The surface our nanobody covers belongs to a DUF4180 domain-containing protein from Clostridium. It combines a short helical stretch with neighbouring loops, and it offers acidic side chains, an arginine, nonpolar patches and exposed backbone.

Target sequence: MNFTYQIIPCNTGSYLDIIAAKNRIETEQHAIDLMCLCTENNTNNLCVHSQALSDQFFLLSSGSAGGILQKFVNYHIRTAIVLETGMELPVRFQEMMLEANKGNEFHFFFSKNEAEQWLMCVQGRLSHG

Starting nanobody: QVQLVESGGGSVQAGGSLRLSCAASGNTLSTYVVGWFRQAPGKEREGVAALRVAVLIKYYADSVKGRFTVSLDNAKNTVYLQMNSLKPEDTALYYCAAVDSSSSGLSLDPGAYAYWGQGTQVTVSA

Modelled complex:
């Protein structure tokens, strides 16, 4: 296991917070490893910090982001990605981010607080009901 | 394993421009993150800008966004910091630094960096 992680409790569950990785997350196998870690910790909510992601993740032509994120979507893992403050992304990646943030499957944030609210807000709305 | 030498510092009036250079030797920068840092007297060293060289992803501190631009000349193995619209608050000793891009540290955190230049002074007068 190559992830630096913690489990963060919410009002009605938890999320897995991936802070760093020795082998930066790049491939579908890395996504499978994260899904297993989510299962082991009884959560389908994932937060990944950009310093744990490979440089290839941020080049859409590499297929890294597409493969990883689609795997999470297929297995119902809600994923927040927290980008480093100050990070300036390639234009095509920015376009993908804007489209993803219109949905409810995965979102990109520049703030951990916003990511946590998104993960907990959906869980909190379900718990309020 | 990589050596860094800054140049291009100097004195300029507010509103002026300077371009700093960070020339690398001993290794190519292609697998590195190169950061620019500054330290004013009595203050902590702070991140200004950074470049993930292999993918050309850039990072900027809020205080310099829109005024400073980081770039690479791969043929010269040199990273530049173009500083426009300079303010007296930009006065500091400017350092470049490098770390292998596999590092998990934050790009604008000086603690994440392994190799450092000697620094070049930038002075902006009112």
């Amino acid at each position: 296991m190559n992830f630096t992680y913690q489990i963060i409790p919410c009002n009605t569950g938890s999320y897995l917070d991936i802070i760093a990785a020795k082998n930066r997350i790049e491939t579908e196998q890395h996504a499978i490893d994260l899904m297993c870690l989510c299962t082991e910790n009884n959560t389908n909510n994932l937060c990944v910090h950009s310093q744990a992601l490979s440089d290839q993740f941020f080049l859409l032509s590499s297929g890294s982001a597409g493969g990883i994120l689609q795997k999470f979507v297929n297995y119902h893992i809600r994923t927040a990605i927290v980008l480093e403050t100050g990070m300036e992304l390639p234009v095509r990646f920015q376009e993908m981010m804007l489209e993803a943030n219109k949905g409810n499957e995965f979102h990109f944030f520049f703030s951990k607080n916003e990511a946590e609210q998104w993960l907990m807000c959906v869980q909190g709305r379900l718990s309020h009901g | 394993q990589v050596q860094l030498v800054e140049s291009g510092g100097g004195s300029v009036q507010a509103g002026g421009s300077l371009r700093l250079s960070c020339a690398a030797s001993g290794n190519t920068l292609s697998t590195y993150v190169v950061g620019w840092f500054r330290q004013a007297p009595g203050k902590e060293r702070e991140g200004v800008a950074a470049l993930r060289v292999a993918v050309l992803i850039k990072y900027y501190a809020d205080s310099v966004k829109g005024r400073f631009t980081v770039s690479l000349d791969n043929a010269k193995n040199t990273v530049y910091l173009q500083m426009n619209s300079l303010k007296p608050e930009d006065t500091a000793l400017y350092y470049c630094a490098a770390v292998d891009s596999s590092s998990s540290g934050l790009s604008l955190d000086p603690g994440a960096y392994a190799y450092w230049g000697q620094g070049t002074q930038v002075t902006v007068s009112a």

Every structure and binding outcome here comes from computation, and none has been measured. Numbering runs sequentially along each chain, with no antibody scheme.

In the starting model, the binder's CDR2 lies against target D55, F58 and L59 and the loop from E84 to P90. Binder K58 and framework Y60 pair backbone to backbone with that loop, while CDR3 reaches target A21, R24 and E84. Substitutions are always in the binder, and each mutant is compared with the parent sequence, the best design so far.

Q: Binder V55 in CDR2 packs against target D55 and L59, while G105 in CDR3 grazes target Q51. Do V55→T and G105→R disrupt the association?

A: Yes, it is predicted to be badly disrupted, and no reliable pose emerges. Threonine puts a hydroxyl beside a leucine, and arginine adds bulk where glycine gave flexibility. Either could be responsible.

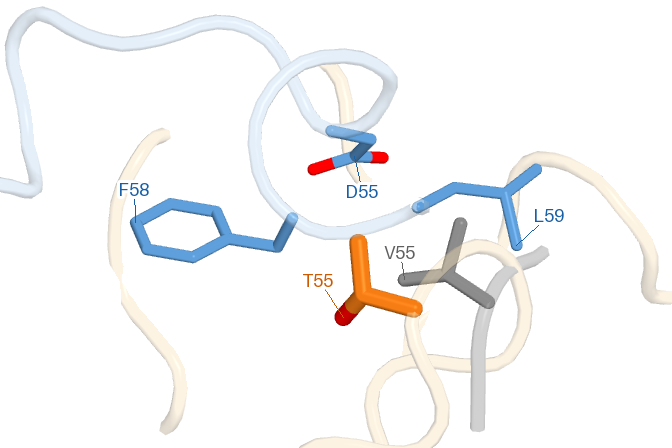
V55→T near target D55, F58 and L59, with the old side chain gray, the new one orange and target residues blue. Here and below, any dashes link polar atoms that lie close in one sampled model; a bond that most other predictions lack is treated as absent in the text.

Q: Binder Y59 in CDR2 rests on target E84, G86 and M87, and S101 in CDR3 brushes target R24 and D55. Do Y59→F and S101→R strengthen the binder's hold?

A: Yes, predicted binding strengthens, and this mutant becomes the parent sequence. F59 keeps the same packing partners. R101 forms a salt bridge with target D55, though it sits near the like-charged R24. Binder R52, already paired with D55, moves clear of R24 and bridges to target E84 as well. Better charge pairing may explain the gain, but this mutant cannot divide the credit.

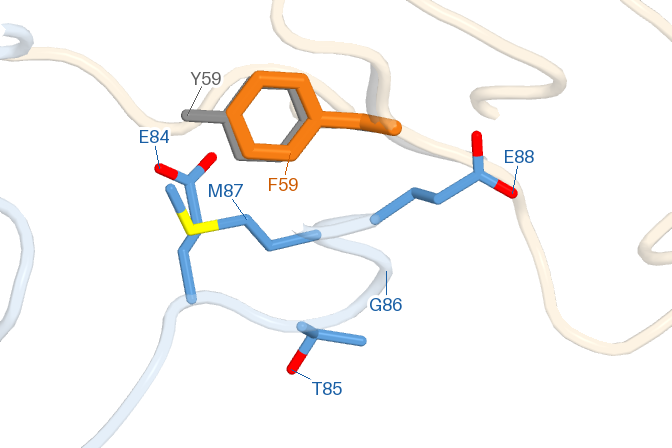
Y59→F beside the target loop from E84 to E88.

Q: Binder R101 now pairs with target D55, while L108 in CDR3 skims target E84, T85 and G86. Would R101→L with L108→R change binding?

A: Yes, the mutant is expected to bind much more weakly. R108 gains a salt bridge to target E84 and a hydrogen bond to the T85 backbone, but L101 scarcely reaches D55, and binder R52 loses E84. The new arginine may simply displace an existing partner while the pairing at 101 is lost.

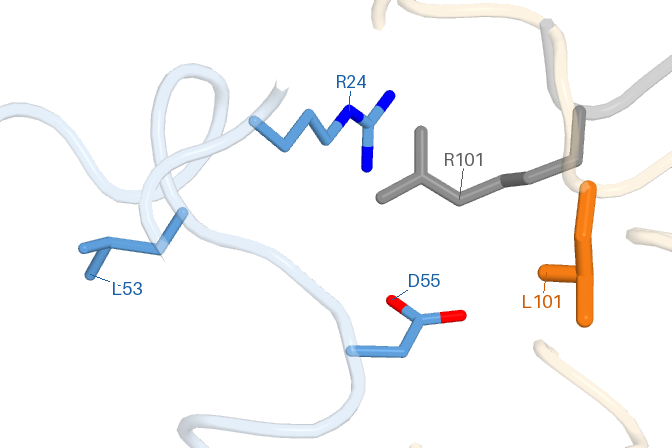
R101→L among target R24, L53 and D55.

Q: Binder A54 in CDR2 has no steady contact, and L106 in CDR3 packs against target Q51 and E84. Can you tell me whether A54→R with L106→T improves or worsens binding?

A: It worsens predicted binding. R54 only brushes target D55 and Q56, and the shorter T106 hardly reaches Q51 and E84. Packing seems to be given up with little in return.

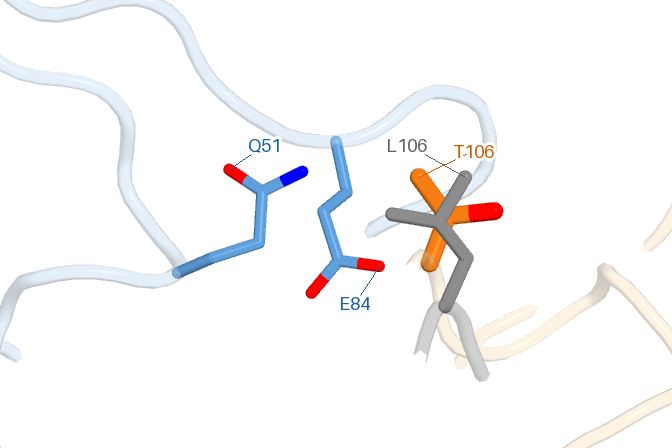
L106→T beside target Q51 and E84.

Q: Binder F59 lies on target E84, G86 and M87, and S107 in CDR3 hydrogen-bonds to E84 through side chain and backbone. Do F59→Y and S107→F hurt or help?

A: They hurt greatly in the prediction, leaving no dependable pose. Phenylalanine at 107 cannot replace serine's hydroxyl and may crowd the site, although the hydroxyl restored at 59 could also contribute.

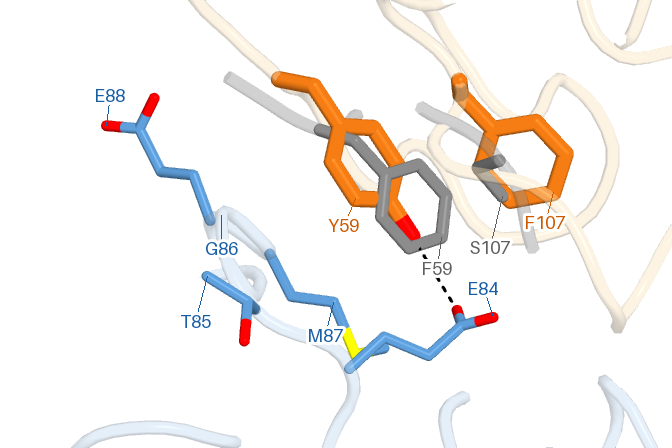
F59→Y and S107→F by the target loop from E84 to E88.

Q: Binder I57 in CDR2 packs against target F58 and M87, and S107 holds target E84. Do I57→Y and S107→N disrupt the association?

A: Yes, the predicted disruption is severe, and the binder cannot be placed with confidence. Tyrosine may be too large for the nonpolar patch, or asparagine, though polar, may not reproduce serine's geometry.

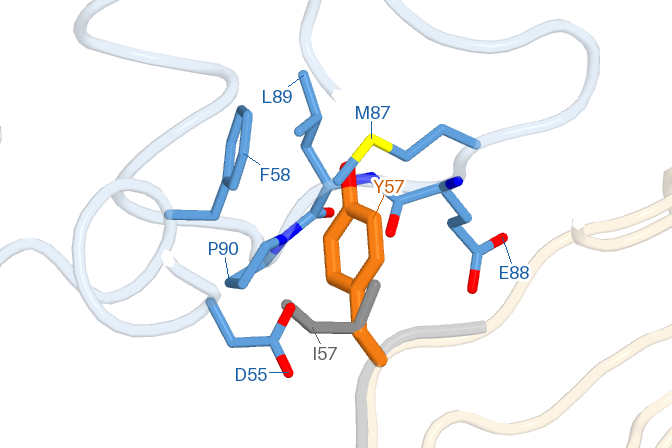
I57→Y laid onto the parent's pose, near target F58, M87 and P90.

Q: In CDR3, binder S104 grazes target R24, and L108 skims target E84 to G86. Do S104→Q and L108→T strengthen the hold?

A: No, predicted binding stays roughly where it was, so we keep the parent sequence. Q104 hydrogen-bonds to the backbone of target A21, and T108 just brushes E84. These positions seem peripheral, and a hydrogen bond at an exposed edge may be worth little more than the one to water it replaces.

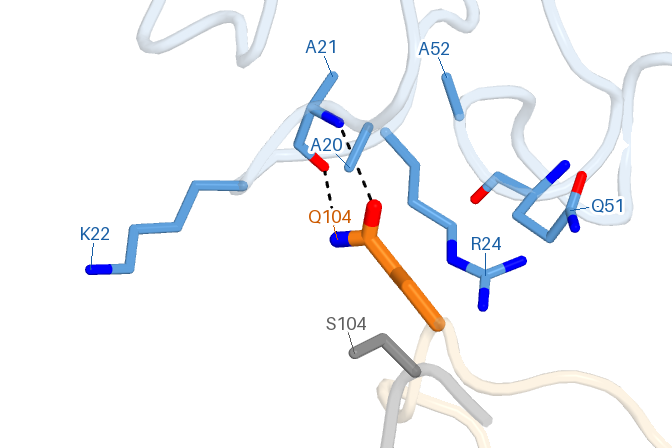
S104→Q near target A21, R24 and Q51.

Q: Binder S107 hydrogen-bonds to target E84, with L108 lightly touching the same loop. Would S107→R with L108→Q change binding?

A: Yes, computed binding is far weaker. R107 does form a salt bridge with target E84, but Q108 loses steady contact and the pose shifts. Binder R52 lets go of E84, and R101 of target D55. The long arginine probably makes its pairing at the expense of the surrounding network.

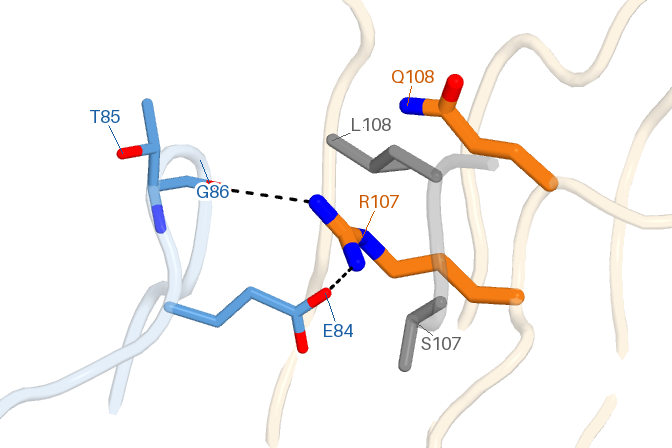
S107→R and L108→Q beside target E84, T85 and G86.

Q: Binder V55 sits against target D55 and L59. Does V55→Y alone improve or worsen binding?

A: It sharply worsens predicted binding, and no credible pose remains. Here the substitution stands alone, and the likely explanation is that a space suited to valine cannot take an aromatic ring.

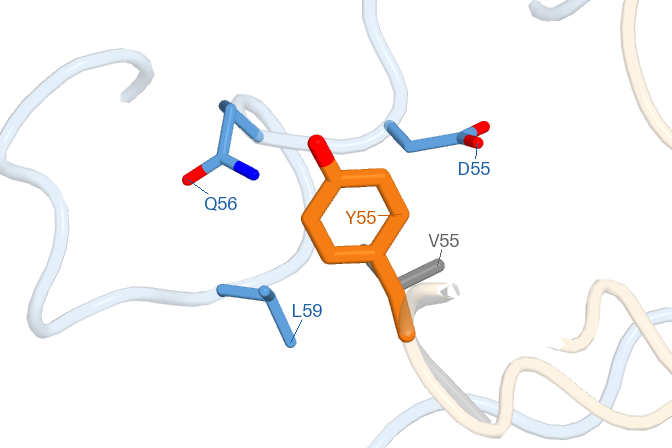
V55→Y laid onto the parent's pose, near target D55, Q56 and L59.

Q: Binder K58 in CDR2 makes a backbone-to-backbone hydrogen bond with target E88. Does K58→A hurt or help?

A: It helps predicted binding, and A58 joins F59 and R101 in the new parent sequence. The bond to E88 survives, since it needs no side chain, while binder S103 loses its backbone bond to target R24. The contacts do not explain the gain. Perhaps a flexible lysine with no salt bridge costs more than it contributes.

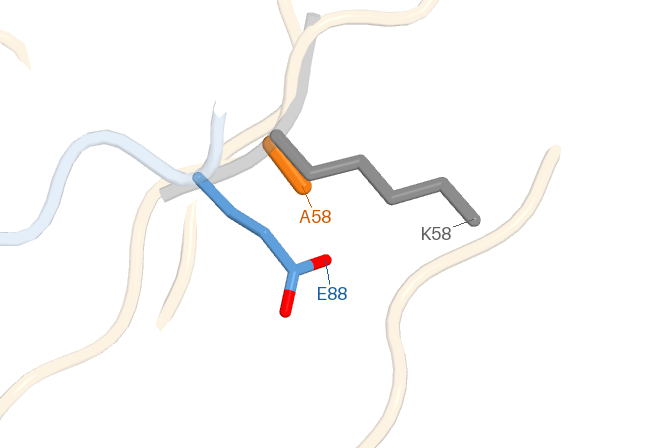
K58→A beside target E88.

Q: Binder V55 packs against target D55 and L59, and F59 against target E84, G86 and M87. Do V55→F and F59→Y disrupt the association?

A: Yes, the modelled association suffers heavily, with no trustworthy pose. This fits the idea that position 55 lacks room for a ring, though the tyrosine at 59 may share the blame.

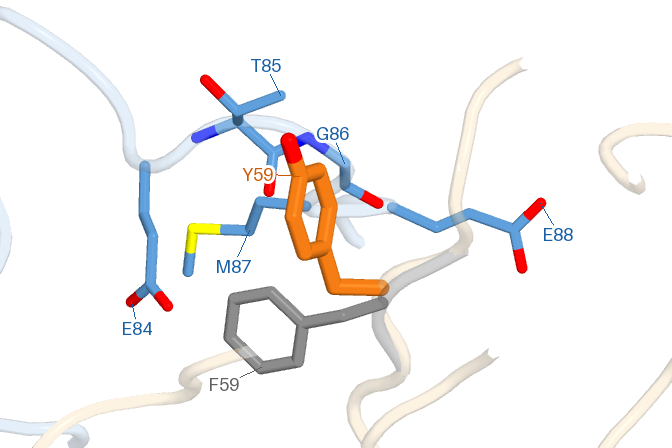
F59→Y laid onto the parent's pose, by target E84 to E88.

Q: Binder R52 in CDR2 forms salt bridges with target D55 and E84, while S104 grazes target R24. Do R52→Q and S104→T strengthen the hold?

A: No, predicted binding gets much weaker, and the pose becomes uncertain. Glutamine has neither the charge nor the reach to link those carboxylates, making it the likelier cause, but T104 is not tested separately.

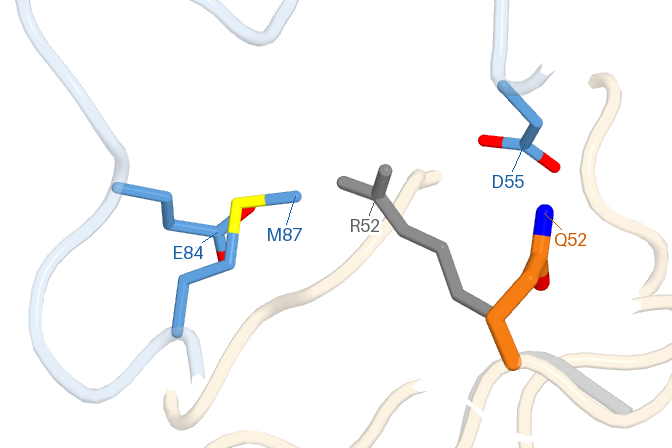
R52→Q laid onto the parent's pose, near target D55, E84 and M87.

Q: Binder F59 rests on target E84, G86 and M87. Would F59→Y by itself change binding?

A: Yes, this mutant is predicted to bind far more weakly. Y59 keeps the same partners, and binder I57 even gains packing on target F58 and P90. However, binder R52 loses target E84 and again lies near target R24, as it did in the starting design, which also has tyrosine here. The hydroxyl may interfere with the pairing between R52 and E84.

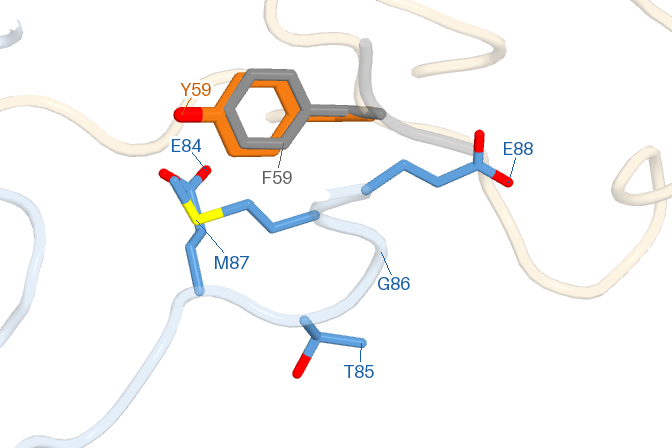
F59→Y against the target loop from E84 to E88.

Q: Binder R52 links target D55 and E84, and S107 also hydrogen-bonds to E84. Can you tell me whether R52→N with S107→G improves or worsens binding?

A: It worsens predicted binding greatly, and no convincing pose is found. Removing the charge and the hydroxyl together probably leaves target E84 without its main polar partners.

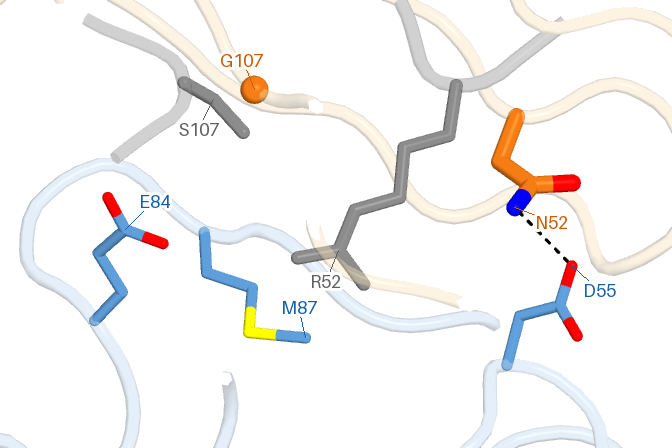
R52→N and S107→G near target D55, E84 and M87.

Q: Binder S104 only brushes target R24, and L108 only brushes target E84 and T85. Do S104→L and L108→I hurt or help?

A: They hurt badly in the prediction, which yields no settled pose. Such light contacts do not explain this, especially as glutamine and threonine were tolerated together here. An effect on the shape of CDR3 is one possibility.

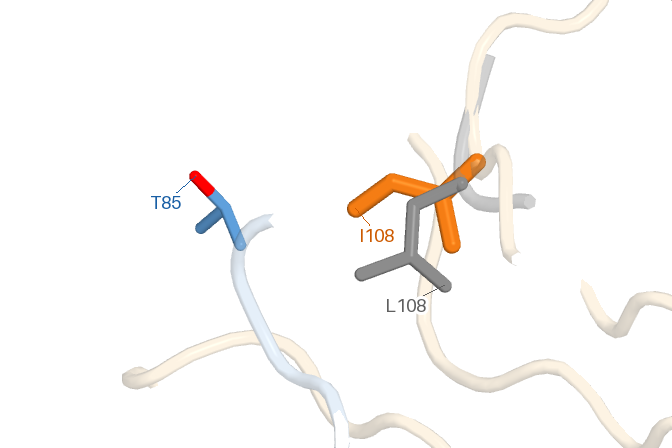
L108→I laid onto the parent's pose, beside target T85.

Q: Binder V55 packs against target D55 and L59, and L108 skims target E84 and T85. Do V55→N and L108→Q disrupt the association?

A: Yes, predicted association is strongly disrupted. N55 keeps the packing and adds a hydrogen bond to target D55, but Q108 has no steady contact, and binder R52 loses target E84. The new bond apparently cannot offset the losses, and either substitution could be behind them.

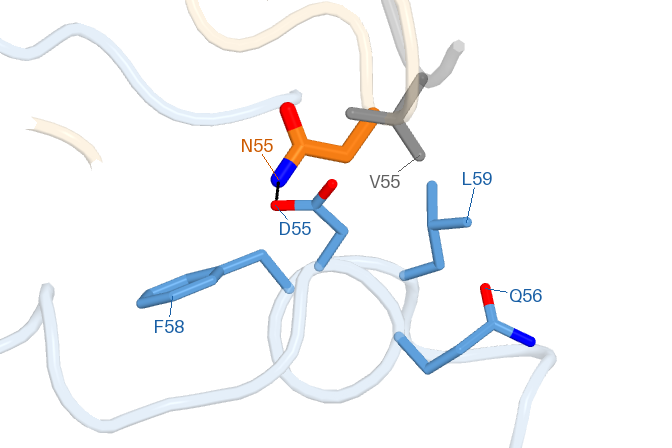
V55→N among target D55, Q56, F58 and L59.

Q: Binder R101 pairs with target D55, packs on target R24 and bonds to it through backbone, while L106 packs against target Q51 and E84. Do R101→S and L106→N strengthen the hold?

A: No, computed binding falls a long way. S101 retains only the backbone bond to R24, N106 keeps E84 but loses Q51, and binder R52 gives up E84 and lies near R24. As with leucine at 101, losing the arginine may unsettle the wider charge network, though the change at 106 could matter too.

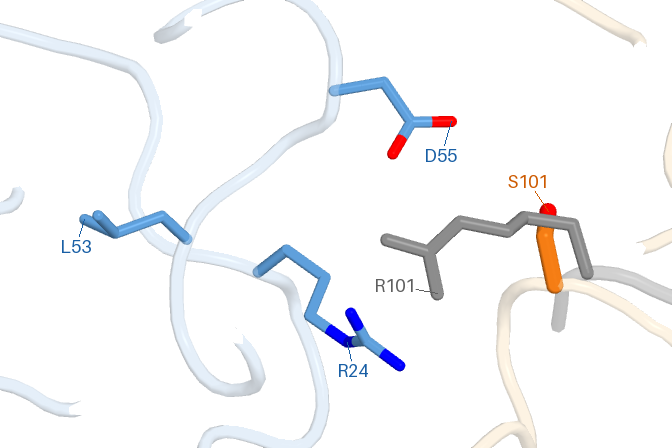
R101→S among target R24, L53 and D55.

The best design overall carries K58→A, Y59→F and S101→R. It is predicted to bind far better than the starting nanobody, and its interface is modelled with confidence.

Final sequence: QVQLVESGGGSVQAGGSLRLSCAASGNTLSTYVVGWFRQAPGKEREGVAALRVAVLIAFYADSVKGRFTVSLDNAKNTVYLQMNSLKPEDTALYYCAAVDRSSSGLSLDPGAYAYWGQGTQVTVSA

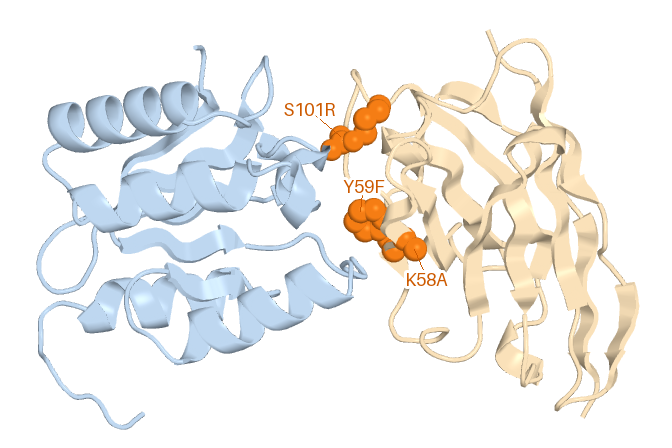
The final complex, with the target pale blue, the binder pale orange and side chains that differ from the start as orange spheres.

So what does this target want? The predictions favor arginines at binder positions 52 and 101, the first linking target D55 and E84 and the second pairing with D55, plus a small serine at 107 to hydrogen-bond with E84. Around them they favor nonpolar packing: V55 against target D55 and L59, I57 on M87, F59 on the E84 to M87 loop, and L106 against Q51 and E84. Binder positions 58 and 60 supply backbone bonds to target E88 and G86, and alanine is preferred to lysine at 58.

The clearest things to avoid are tyrosine at binder 55 or 59, each unfavorable on its own. With less certainty, because they come paired with other substitutions, the predictions also discourage replacing R52, R101 or S107, shortening L106, and crowding target E84 with another arginine. A new salt bridge or hydrogen bond is no predicted gain when the existing network gives way.